User: The site on this ANTAR domain-containing protein is a largely helical surface where small and nonpolar residues lie between arginines. How does a binder cover the greasy part while accommodating the charges around it?

The target sequence: MRETELHRIAELQAEVDQLKEAMASHAVVDQAIGMVVALGRVSPDEGWEILKEVSQHTNIKLRNIADLILVWGRRGDIPPDVRAALENSLDRHGPVQVPGAPRPAPAPSEAD

The starting minibinder: SQYERDVQEAIDAYEEAAALIRAGADETAVVERFAARMDKFVPAKNRAFFDRLLSNAREHARSGTKQQVVDFLKGIMYFILQVLEGQQ

A model of the two together, with the target as the first chain:
Amino acid sequence: MRETELHRIAELQAEVDQLKEAMASHAVVDQAIGMVVALGRVSPDEGWEILKEVSQHTNIKLRNIADLILVWGRRGDIPPDVRAALENSLDRHGPVQVPGAPRPAPAPSEAD
Amino acid sequence: SQYERDVQEAIDAYEEAAALIRAGADETAVVERFAARMDKFVPAKNRAFFDRLLSNAREHARSGTKQQVVDFLKGIMYFILQVLEGQQ
């Protein structure tokens, strides 16, 4: 009986851990969308489509593309193939245009 | 913790800015006040990225829709959260 209870507790803890990981993954993707919106001057729906296109083109999972974008904002580093795919996708979607709006700024480049 | 307080300040700053913009406040003034509240969180290594994001928000405040400005400020808030997390 005590051993059965310990097994049940471990199963419940594993389910909680899976839910926490799913919630954390969703938050990462939402943050990456927000940063793409601000960087590329695109809508949130376009930011989502851009992440999907980059993931499909690079064959890297969407969550990992999102992580790489957050790291890029944090550290200035992004794999060149991912950056190229991102810039190509941004060009296809284009910035949200308003009269007098500047062209999108290039991604920051910082000395390591 | 200071990290938790700083995270809360970044979120609060965004939420207040978004509410003011939606209520019709002067968008340029709101963006500048938001930028001032975030500036203390941005170390030198992240400054160029922050400045580029902020430049986009400033331009949209002059010529974009309210929703475009709110979306840009949200993106800046997320960038600040990443900076704060990276300092853990």
């Amino acid at each position: 009986m005590r051993e059965t209870e310990l097994h049940r507790i471990a199963e419940l803890q594993a389910e909680v851990d899976q839910l926490k990981e799913a919630m954390a993954s969703h938050a990462v993707v939402d943050q990456a969308i927000g940063m793409v919106v601000a960087l590329g001057r695109v809508s949130p729906d376009e930011g989502w489509e851009i992440l999907k296109e980059v993931s499909q083109h690079t064959n890297i999972k969407l969550r990992n593309i999102a992580d790489l974008i957050l790291v890029w904002g944090r550290r200035g580093d992004i794999p060149p193939d991912v950056r190229a795919a991102l810039e190509n996708s941004l060009d296809r979607h284009g910035p949200v245009q308003v009269p007098g709006a500047p062209r999108p700024a290039p991604a920051p480049s910082e000395a390591d | 913790s200071q990290y938790e307080r700083d995270v809360q300040e970044a979120i609060d700053a965004y939420e207040e800015a978004a509410a003011l913009i939606r209520a019709g406040a002067d968008e340029t003034a709101v963006v500048e006040r938001f930028a001032a509240r975030m500036d203390k969180f941005v170390p030198a290594k992240n400054r160029a990225f922050f400045d580029r994001l902020l430049s986009n928000a400033r331009e949209h405040a002059r010529s974009g829709t309210k929703q475009q400005v709110v979306d840009f400020l949200k993106g800046i808030m997320y960038f600040i959260l990443q900076v704060l997390e990276g300092q853990q």

Model: We can compare substitutions one at a time, each against the parent, meaning the best design so far. All structures and binding effects here are computed, and none has been checked by experiment.

User: Which direction does binding move with F72I?

Model: Sharply upward, in the prediction. Binder Phe72, on helix 4, lies against target Val37, Ala38 and Arg41, and isoleucine keeps Ala38 and Arg41. Since no contact is added, the compact side chain may simply fit better than the ring. F72I is carried forward.

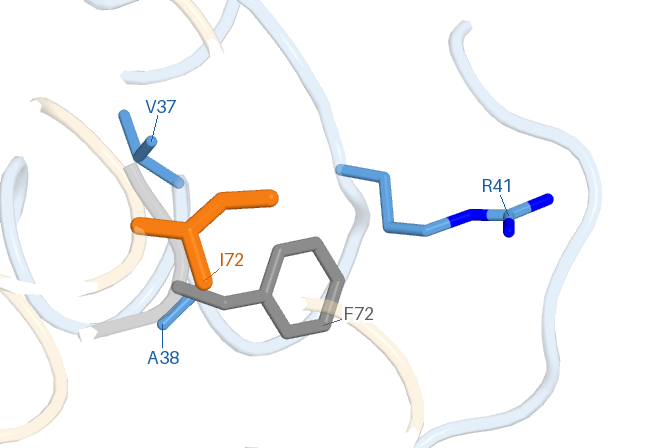
F72I near target Val37, Ala38 and Arg41, with the old side chain gray, the new one orange and target residues blue. Throughout, dashed lines are the polar contacts of just the one model drawn; the description keeps to bonds found in a majority of the models.

User: Does Q82V make this a better binder?

Model: No, a far worse one is predicted. Gln82 on binder helix 4 hydrogen-bonds to target Gln31 and Arg74 and touches Leu70. With valine, no reliable binding arrangement emerges, plausibly because it lacks glutamine's reach and amide.

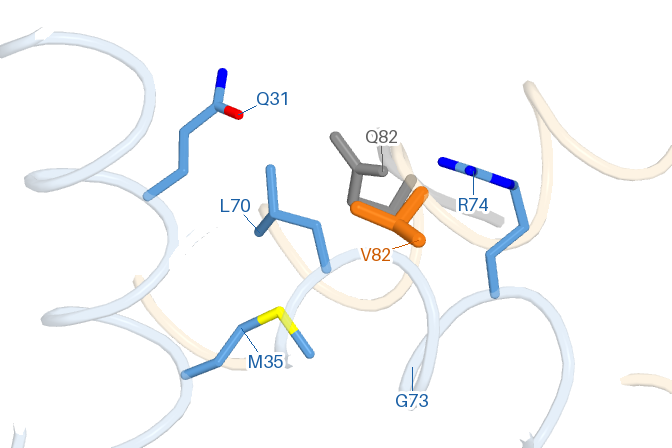
Q82V with target Gln31, Leu70 and Arg74.

User: True or false: with N56L, the binder no longer binds as well as the parent.

Model: True, it is expected to bind much less well. Asn56 on binder helix 3 hydrogen-bonds to the target backbone at Ala38 and Leu39 and rests against Arg41. Leucine is similar in size but cannot make those bonds, which may be why the binder's placement becomes uncertain.

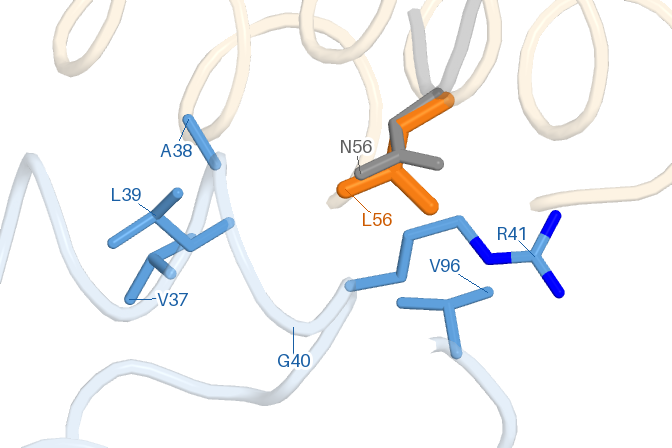
N56L overlaid on the parent's pose, beside target Ala38, Leu39 and Arg41.

User: Is G75K an upgrade?

Model: No, a large predicted downgrade. Gly75 on binder helix 4 just grazes target Gly34, Met35 and Ala38. The lysine variant yields no convincing complex, suggesting that the helices approach too closely here for a long side chain.

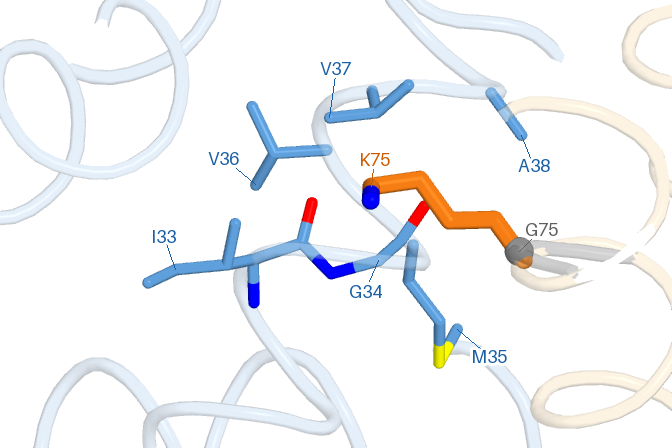
G75K overlaid on the parent's pose, facing target Gly34, Met35 and Ala38.

User: If I72W were made, would binding suffer?

Model: Yes, modeled binding suffers badly. Binder Ile72 nestles against target Ala38 and Arg41, whereas tryptophan leaves the docking in doubt. Both aromatics trail isoleucine, so space here is probably limited.

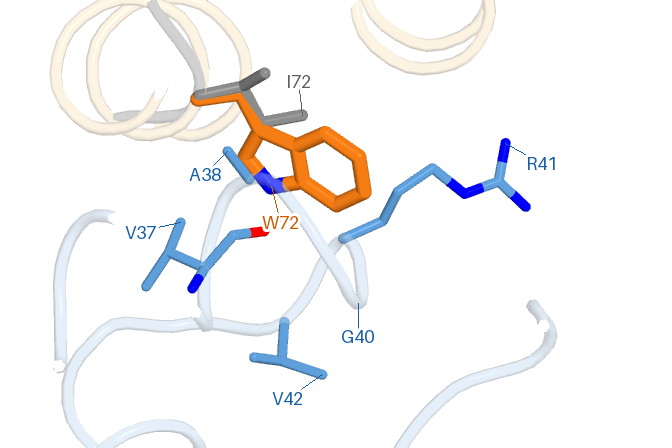
I72W overlaid on the parent's pose, near target Val37, Ala38 and Arg41.

User: Where does the F79W variant land relative to the parent?

Model: About on par in predicted binding. Like Phe79 on binder helix 4, tryptophan covers target Met35 and Gly73, and it adds a hydrogen bond to the Gly73 backbone. But the binder shifts: its Phe49 leaves target Met35 and Gly73, and its Tyr78 leaves target Gly34. Gain and losses may cancel, and the parent keeps Phe79.

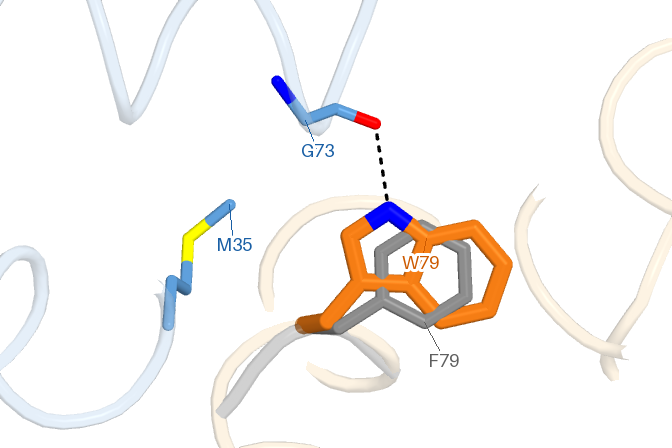
F79W with target Met35 and Gly73, the parent overlaid on the new pose.

User: Which way does binding move with G86Y?

Model: Steeply downward, as computed. Gly86, near the end of binder helix 4, only brushes target Arg74. Tyrosine leans on Arg74 and Arg75, the binder repositions, and its Glu59 gains a salt bridge to target Arg41. These added contacts do not explain the drop.

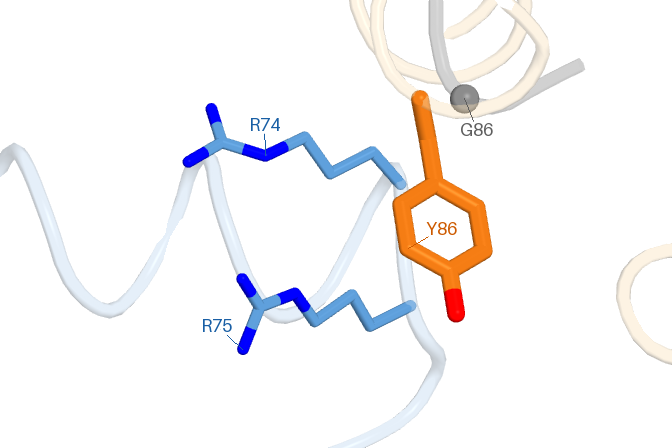
G86Y beside target Arg74 and Arg75.

User: Does V83N make it a better binder?

Model: No, a worse one, by prediction. Val83 on binder helix 4 has no consistent target contact, and asparagine only skims target Gly73 and Arg74. Asparagine's low helix propensity could be the cost.

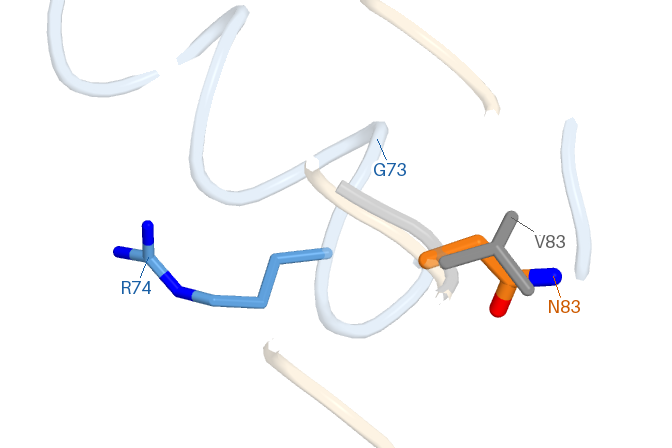
V83N with target Gly73 and Arg74, the parent overlaid on the new pose.

User: True or false: with F49L, binding falls short of the parent's.

Model: False, it is predicted to bind better. Phe49 on binder helix 3 spans target Met35, Leu39, Trp72 and Gly73, while leucine meets only Trp72. However, binder Arg52 now reaches target Leu39 and forms a salt bridge with Glu87, though it also nears the like-charged Arg83. The smaller side chain may let this helix settle more favorably. F49L joins the parent.

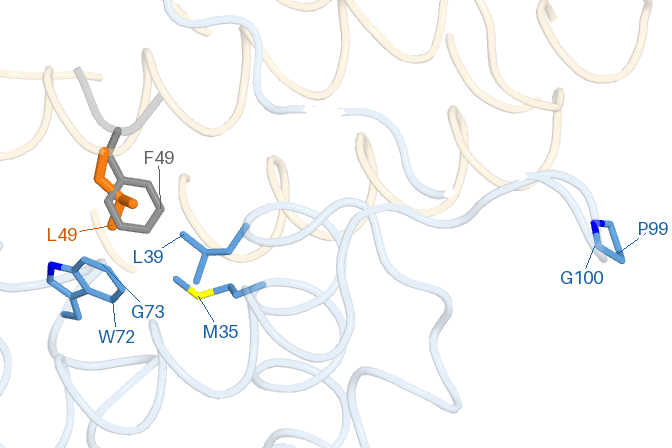
F49L among target Met35, Leu39, Trp72 and Gly73.

User: Is Y78Q an upgrade?

Model: No, a major downgrade in the modeling. Tyr78 on binder helix 4 lies across target Gln31 and Gly34. Glutamine retains only Gln31, and binder Gln68 loses target Val96. A broad ring probably covers the flat surface at a glycine better than a flexible polar chain does.

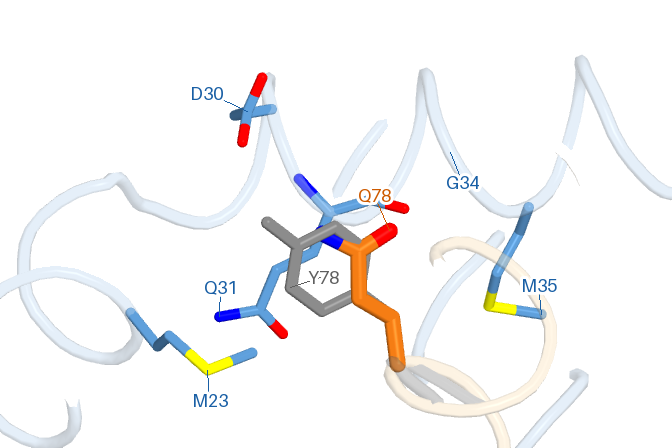
Y78Q with target Gln31 and Gly34, the parent overlaid on the new pose.

User: Would binding suffer with Q82Y?

Model: Yes, it is expected to suffer greatly. In this parent, binder Gln82 fits against target Leu70, Gly73 and Arg74 and hydrogen-bonds to Arg74. Tyrosine, like valine, gives no dependable complex, suggesting that this spot suits a slender, flexible amide.

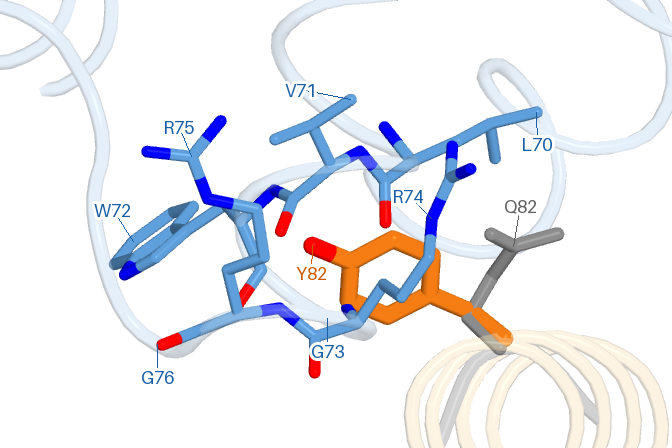
Q82Y overlaid on the parent's pose, near target Leu70, Gly73 and Arg74.

User: Where does E59R land relative to the parent?

Model: Below it in predicted binding. Glu59 on binder helix 3 rests against target Arg41. Arginine keeps that contact but brings positive charges together, and their repulsion may contribute.

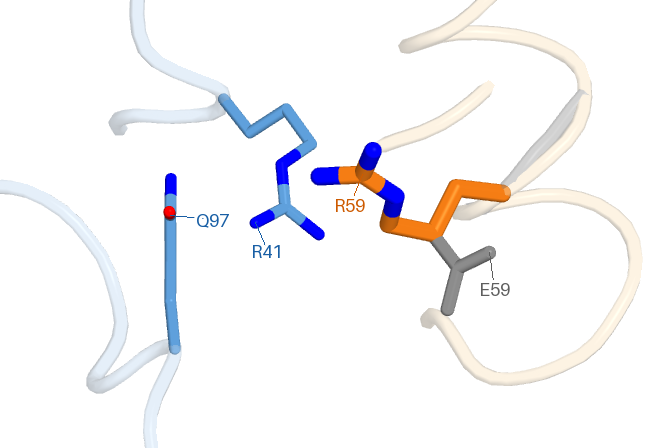
E59R with target Arg41 and Gln97, the parent overlaid on the new pose.

User: Which direction does binding move with G86E?

Model: Downward, according to the prediction. Where binder Gly86 hardly meets target Arg74, glutamate contacts Arg74 and Arg75 and forms a salt bridge with the latter. As with tyrosine, the contacts leave the loss unexplained, though glycine may suit the end of this helix.

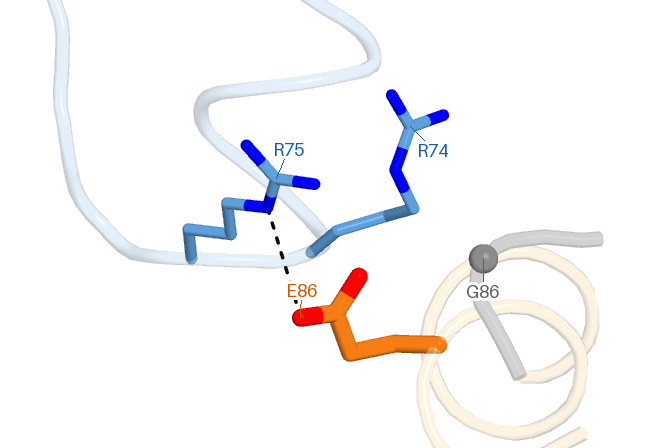
G86E beside target Arg74 and Arg75.

User: Does E59D make a better binder?

Model: No, a worse one is expected. Binder Glu59's contact with target Arg41 becomes a salt bridge with aspartate, but binder Gln68 parts from target Val96. Since arginine and aspartate both fall short, glutamate's length may matter along with its charge.

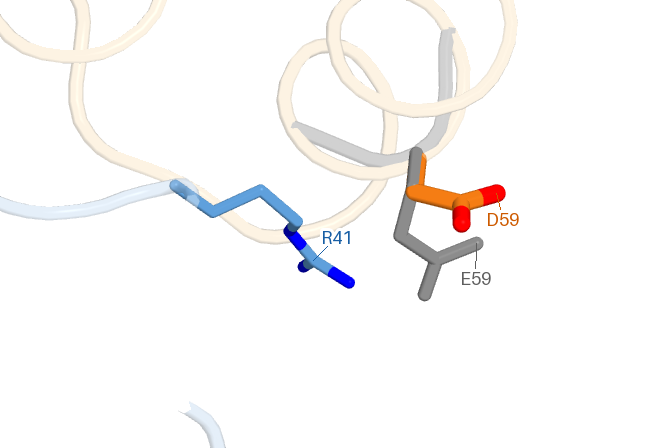
E59D beside target Arg41.

User: True or false: with H60T, the binder no longer binds as well as the parent.

Model: False, predicted binding improves. His60 on binder helix 3 simply lies against target Arg41, whereas threonine hydrogen-bonds to it, as binder Ser63 now does too. Hydroxyls are good partners for arginine's guanidinium group, and these bonds seem to outweigh binder Gln68's lost contact with target Val96. H60T is carried forward.

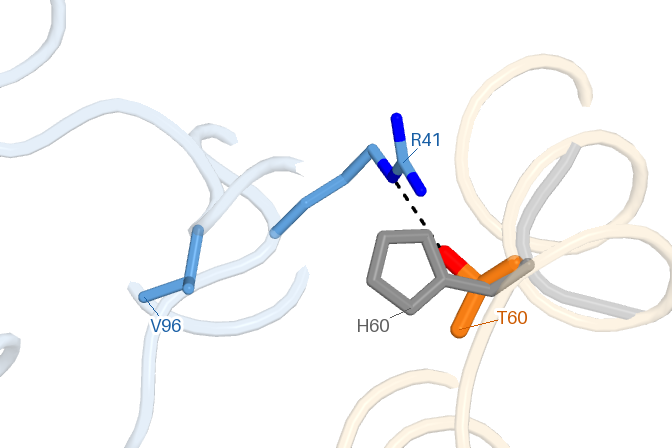
H60T with target Arg41 and Val96.

User: Is G75N an upgrade?

Model: No, a severe computed downgrade. Binder Gly75's light touch on target Gly34, Met35 and Ala38 gives way to an unresolved binding arrangement. Even a short polar side chain appears too much.

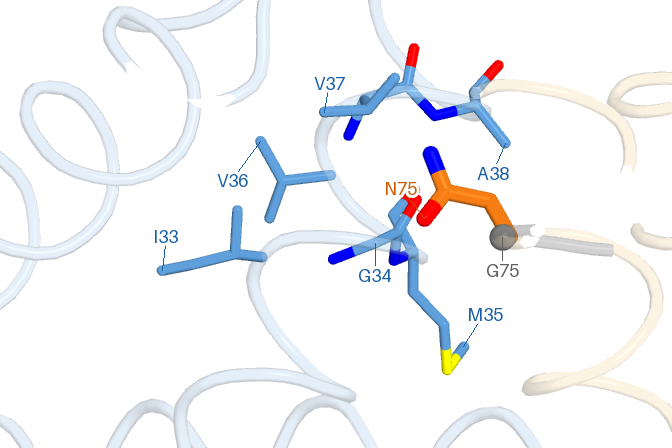
G75N overlaid on the parent's pose, facing target Gly34, Met35 and Ala38.

User: If G75M were made, would binding suffer?

Model: Yes, heavily, by prediction. Methionine matches the nonpolar character of target Gly34, Met35 and Ala38, which binder Gly75 skirts, yet the variant cannot be placed reliably. Charged, polar and greasy replacements fare alike, pointing to lack of room.

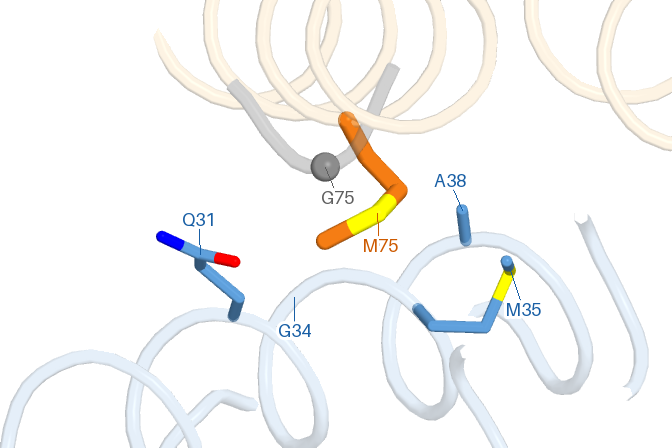
G75M with target Gln31, Gly34, Met35 and Ala38.

User: Where does F79Y land relative to the parent?

Model: Below it, as modeled. Tyrosine keeps binder Phe79's contacts with target Met35 and Gly73, and binder Glu85 newly touches target Arg74. The contacts give no clear reason for the decline.

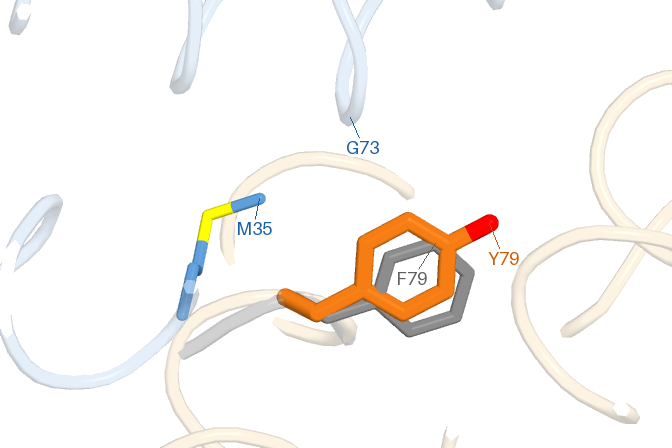
F79Y with target Met35 and Gly73, the parent overlaid on the new pose.

User: Which design is best across the trials?

Model: F72I/F49L/H60T, which is predicted to bind far better than the start and has a confidently modeled interface.

Its sequence: SQYERDVQEAIDAYEEAAALIRAGADETAVVERFAARMDKFVPAKNRALFDRLLSNARETARSGTKQQVVDILKGIMYFILQVLEGQQ

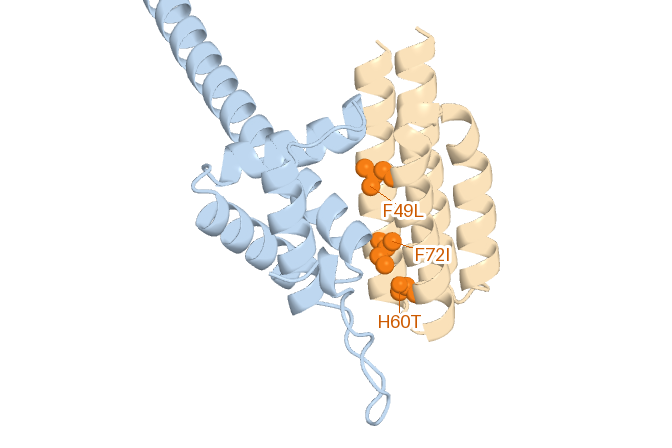
The final complex, with the target pale blue, the binder pale orange and the F72I/F49L/H60T side chains as orange spheres.

User: So what does this target want from a binder?

Model: The predictions favor a close fit over the target's nonpolar center. On the binder, that means Gly75 where the helices meet, compact aliphatic side chains at Ile72 and Leu49, and rings at Tyr78 and Phe79 to cover target Gly34 and Met35.

Around that center, they favor well-placed polar groups. The binder's Asn56 amide bonds to the target backbone and its Gln82 amide to target Arg74, while its Thr60 and Ser63 hydroxyls engage target Arg41, with binder Glu59 alongside.

They disfavor adding a side chain at binder position 75 or 86, aromatic bulk at 72, tyrosine at 79, asparagine at 83, changing length or charge at 59, and giving up the Tyr78 ring or either amide. An extra contact or salt bridge does not by itself improve predicted binding.